# Tuning a minibinder against a bacterial methylated-DNA–protein-cysteine methyltransferase

Target sequence: MDETWGTLRRATSARDGSRLQAAAVDGGPRTTGARRAGQPPATVASATAPGPIHTAWLDSPLGPLLAAACDEGIVLLEFGEPDRADAQLAALCRLVGAPLGAGDHPLLRRLAHELAEYFAGTRRSFTLPLVDPGSDFQRRVWRALRDIPYGETCSYAALAAAVGHPRACRAVGNANRQNRIAILIPCHRVVNQDGRLGGYGGGIWRKKWLLALERGHPPLK

Starting binder: MSLEEWGKRGVKRILESVAEILGPEEVDDEDFEEQERFLERFRGLSEEERRLLREYREEYRRLRRRR

All structures and outcomes here come from computation, not from experiment.

## 1. E59F

Q: A quick check on E59F, in the binder's third helix: is the prediction a gain, a loss or a wash?

A: A loss. The glutamate only grazes target L8, and phenylalanine finds no lasting partner. The binder also shifts, taking its R41 away from target R84. These contacts do not explain the loss, though an aromatic ring with nothing to cover may be a poor trade for a soluble glutamate. The starting binder remains the working design.

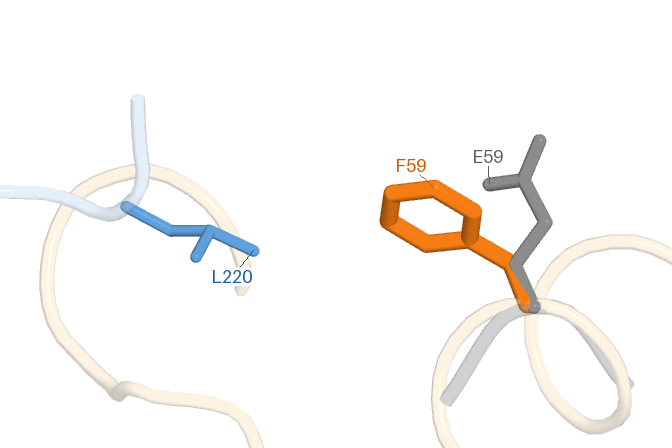
Binder mutation E59F with target L220, showing the old side chain in gray, the new in orange and the target in blue. Throughout, dashed lines are the polar contacts of just the one model drawn; the text goes by what most predictions agree on, which may be fewer bonds.

## 2. D31E

Q: Would you expect D31E, in the binder's second helix, to destabilise the complex?

A: Yes, it is predicted to be greatly destabilised. The aspartate lies against target W205 and K208, forming a salt bridge with the lysine. The mutant cannot be placed reliably on the target. Glutamate keeps the charge but adds a methylene, which suggests that the exact position of the charge matters. D31 stays.

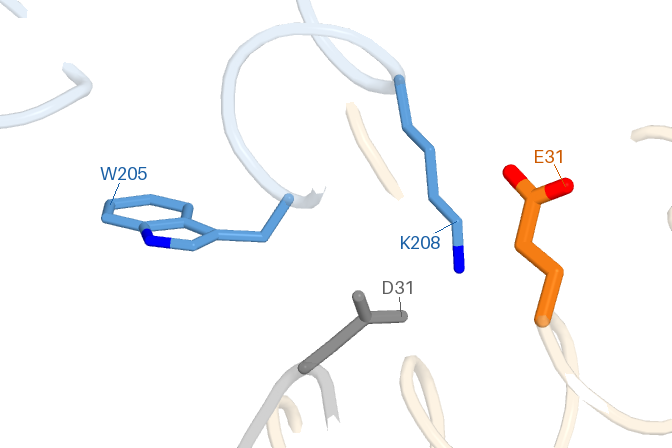
Binder mutation D31E with target W205 and K208.

## 3. R43K

Q: Does R43K, in the loop after the binder's second helix, show enhanced predicted affinity over the working design?

A: Yes, enhanced. Neither arginine nor lysine keeps in touch with the target here. However, the binder repositions: its M1 gains a backbone-to-backbone hydrogen bond with target W57, and its R41 moves away from the like charge of target R84. Any benefit therefore seems indirect. R43K joins the working design.

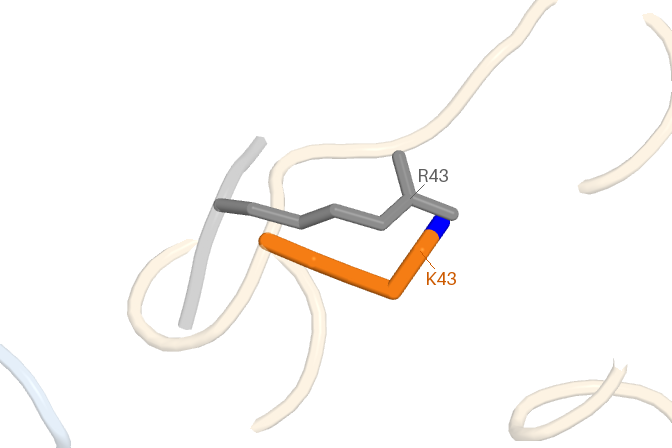
Binder mutation R43K, with no target residue near enough to draw.

## 4. F38W

Q: Would F38W, in the second helix, strengthen the binder's modelled grip?

A: Yes, predicted binding is stronger. Phenylalanine only brushes target P64, G80 and R206, whereas tryptophan settles against target P64, E81 and R206. The pose adjusts, and binder E34 gains contact with target G203. The larger ring probably fills space that phenylalanine leaves open. F38W is carried forward with R43K.

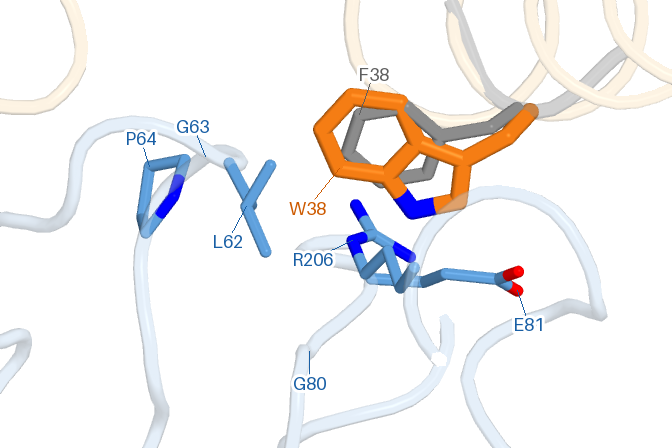
Binder mutation F38W with target L62, G63, P64, G80, E81 and R206.

## 5. Q35N

Q: How would you label Q35N, in the binder's second helix, for predicted binding: gain, loss or neutral?

A: Loss, and a large one. Glutamine rests against target W205, while the asparagine mutant has no dependable binding mode. The amide survives, but on a side chain one carbon shorter, so it may no longer reach the ring. Asparagine also tends to suit helices less well. The mutation is dropped.

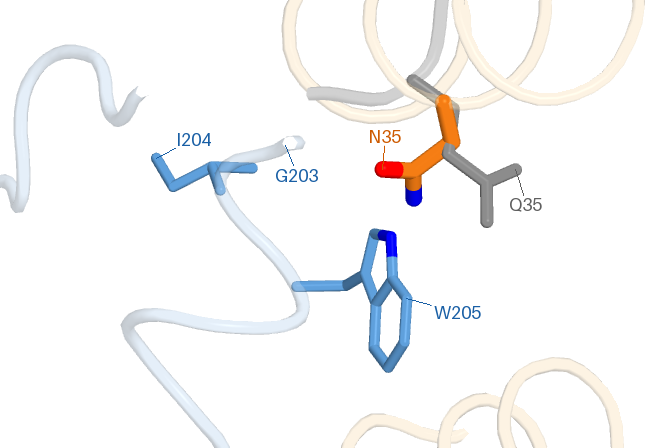
Binder mutation Q35N with target G203, I204 and W205.

## 6. L22F

Q: Take L22F, in the loop after the binder's first helix: a predicted gain, loss or wash?

A: A large loss. Leucine nestles against target K208 and W209, and with phenylalanine the binder's placement becomes uncertain. Both side chains are hydrophobic, so shape is the likely problem: a rigid, flat ring may not fit where the branched leucine does. L22 is retained.

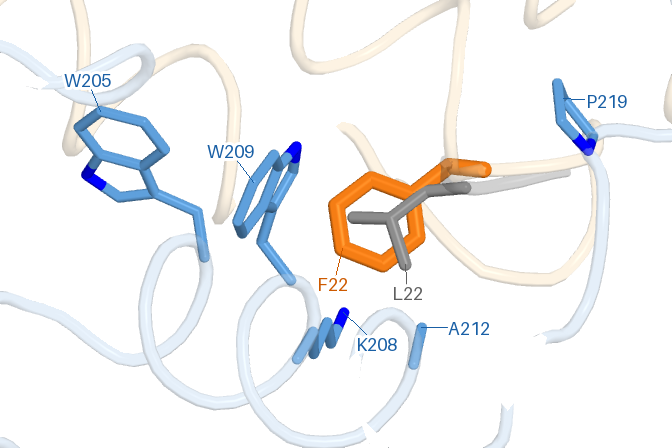
Binder mutation L22F with target W205, K208, W209, A212 and P219.

## 7. V18E

Q: Is V18E, in the binder's first helix, likely to destabilise the complex?

A: Yes, severely, according to the prediction. Valine presses against target W205, and the mutant yields no convincing docked arrangement. A carboxylate on this hydrophobic patch would probably have to shed water without adequate compensation. The working design keeps V18.

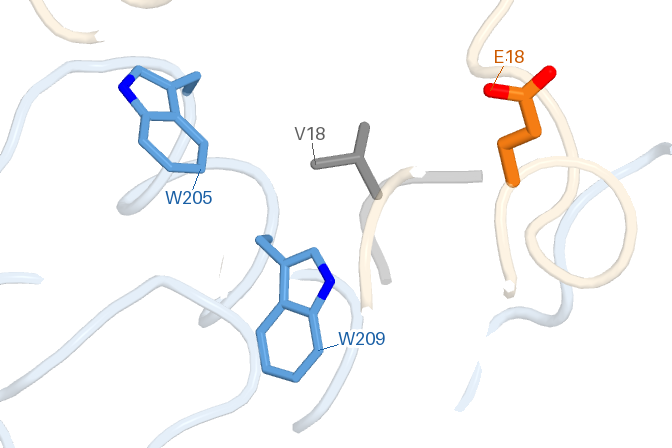
Binder mutation V18E with target W205 and W209.

## 8. R41I

Q: Does R41I, in the binder's second helix, enhance computed affinity over the working design?

A: No, computed affinity is sharply diminished. In the working design, arginine lies along target E81 and forms a salt bridge with it, although it is again near the positive target R84. The isoleucine mutant has no trustworthy pose. Pairing with E81 appears to be worth more than relief from that repulsion, so R41 stays.

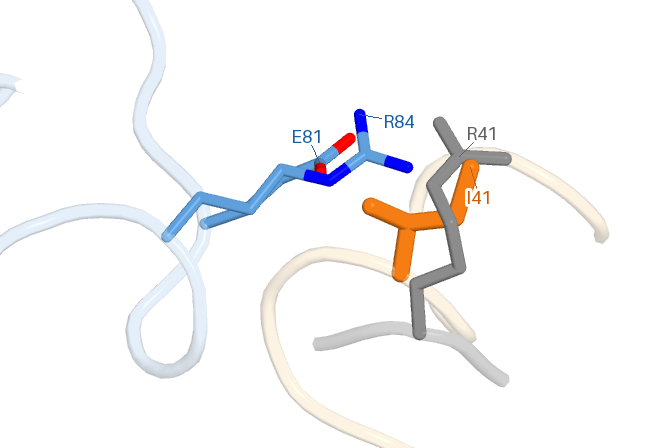
Binder mutation R41I with target E81 and R84.

## 9. D28M

Q: Would D28M, in the loop before the binder's second helix, tighten its predicted hold?

A: No, the modelled hold is much weaker. Aspartate forms a salt bridge with target K208, which uncharged methionine cannot do, and the mutant's position on the target is unresolved. The lost bridge may be only part of the cause, since aspartates often also shape loops and stabilise the start of a helix. D28 is kept.

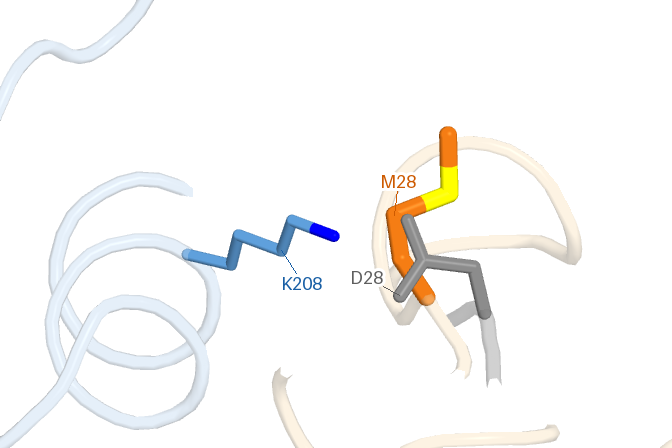
Binder mutation D28M with target K208.

## 10. R41Q

Q: Which label fits the predicted binding of R41Q, back in the binder's second helix: gain, loss or neutral?

A: Loss, by a wide margin. Glutamine is polar and can form hydrogen bonds, but it cannot replace arginine's salt bridge to target E81, and no reliable complex emerges. With isoleucine also faring badly, the position seems to need positive charge, long reach or both. The working design is unchanged.

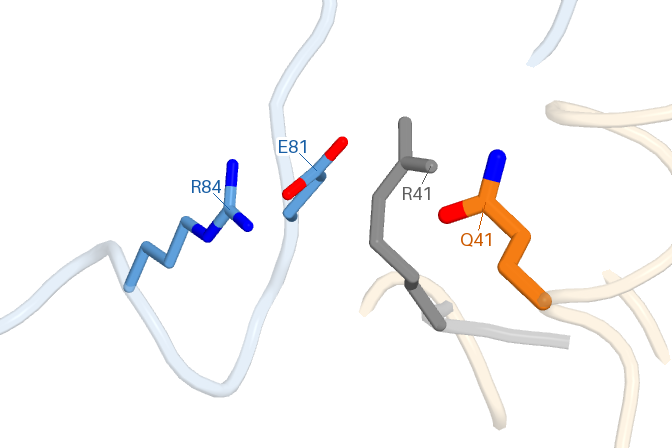
Binder mutation R41Q with target E81 and R84.

## 11. F42E

Q: A quick check on F42E, in the binder's second helix: computed gain, loss or wash?

A: A heavy loss. Phenylalanine covers target P64, G80 and P82, whereas the mutant cannot be docked with confidence. Proline rings and glycine backbone make good resting surfaces for an aromatic ring. Glutamate probably forfeits that packing while bringing negative charge near target E81 and D83. F42 remains.

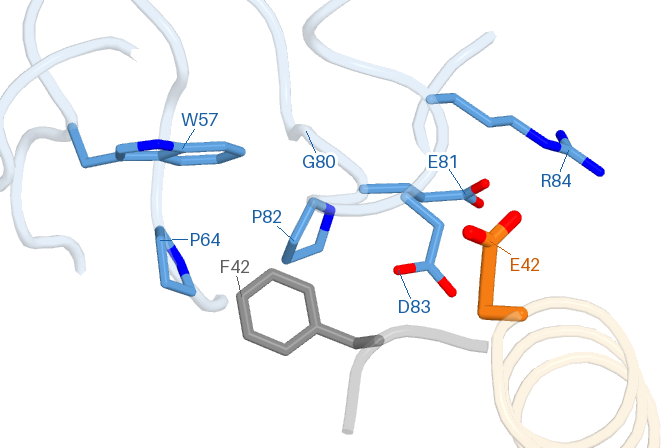
Binder mutation F42E with target W57, P64 and G80 through R84.

## 12. E34R

Q: Would you expect E34R, in the binder's second helix, to make the complex less stable?

A: Yes, the modelled complex is far less stable. Glutamate fits against target G203 and W205 and hydrogen-bonds to the backbone of target I204. With arginine, no clear pose is found. A carboxylate can accept a hydrogen bond from a backbone NH, while arginine's side chain is a bulkier donor, which plausibly explains the result. E34 is retained.

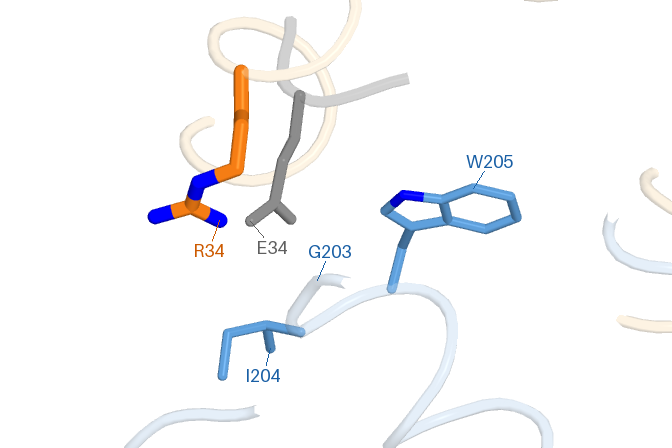
Binder mutation E34R with target G203, I204 and W205.

## 13. Q35M

Q: Does Q35M, in the binder's second helix, show higher predicted affinity than the working design?

A: Yes, higher. Like glutamine, methionine lies against target W205. Elsewhere, binder I14, S17 and A19 gain packing with target G63, W209 and W5, respectively. Salt bridges from binder E26 to target R215 and from binder D28 to target K208 disappear, so neither looks indispensable. Taken with Q35N, this suggests that position 35 needs length, and that a nonpolar tip suits the tryptophan better than an amide. Q35M enters the working design.

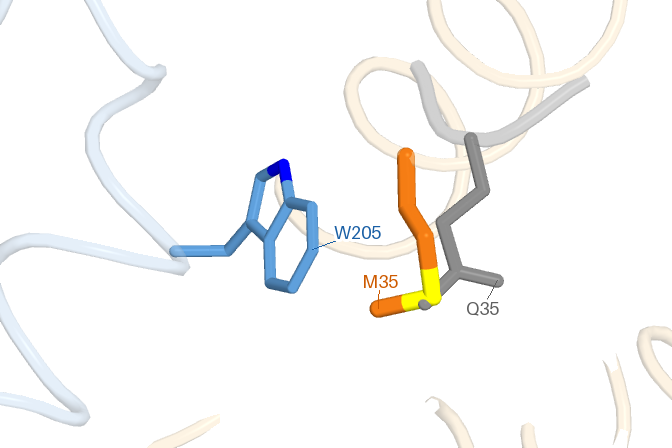
Binder mutation Q35M with target W205.

## 14. W6V

Q: Would W6V, in the first helix, strengthen the binder's expected grip?

A: No, the predicted grip weakens greatly. Tryptophan spreads over target G63 and P64, while valine merely skims target W5. As the binder shifts, its M1 leaves target L58 and P64 and its A19 leaves target W5, although its F42 now meets that tryptophan. Valine is probably too small to replace the broad ring. W6 stays.

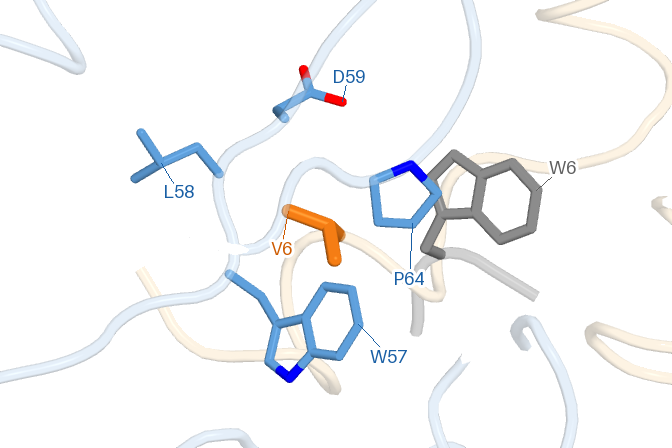
Binder mutation W6V with target W57, L58, D59 and P64.

## 15. E59R

Q: For predicted binding, would you call E59R, in the binder's third helix, a gain, a loss or neutral?

A: Roughly neutral. By now the glutamate touches and hydrogen-bonds to target W5, while sitting near the like-charged target D2. Arginine makes no persistent contact, and binder A19 and Y56 also lose touch with target W5. Removing the repulsion may offset the lost contacts. The mutation is not adopted.

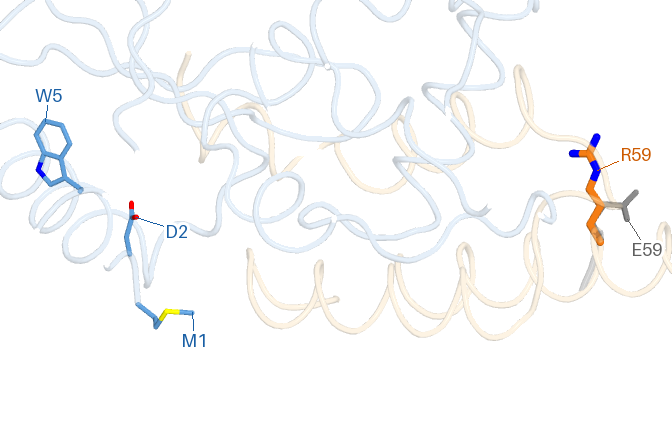
Binder mutation E59R with target M1, D2 and W5.

## What this target wants from a binder

The best design carries F38W, Q35M and R43K. It is predicted to bind far better than the starting binder, and its interface is modelled with confidence.

Final binder: MSLEEWGKRGVKRILESVAEILGPEEVDDEDFEEMERWLERFKGLSEEERRLLREYREEYRRLRRRR

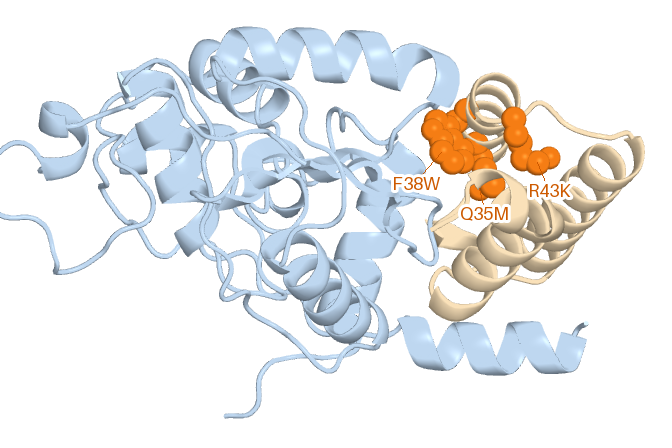
The final complex, with the target in pale blue, the binder in pale orange and side chains that differ from the start as orange spheres.

The predictions favor hydrophobic cover over two target patches. Around target W205 and W209, binder I14, V18, I21, L22 and M35 supply nonaromatic, nonpolar side chains. Around target P64 and G80 to P82, binder L3 is joined by the aromatic rings of W6, W38 and F42, with tryptophan preferred to phenylalanine at 38.

They also favor well-placed polar groups on the binder: a short aspartate at 31 for target K208, glutamate at 34 for the backbone of target I204, and arginine at 41 for target E81. Binder D28 is favored over methionine even though its salt bridge is absent from the final model. Binder R13 pairs with target D59, and binder S17 hydrogen-bonds to target P61, but neither is tested by mutation. Lysine at binder position 43 seems to help indirectly.

The binder changes that the predictions disfavor are acidic residues at 18 or 42, a small side chain at 6, a shortened one at 35, a lengthened one at 31, charge reversal at 34, neutral replacements at 41, and phenylalanine at 22 or 59.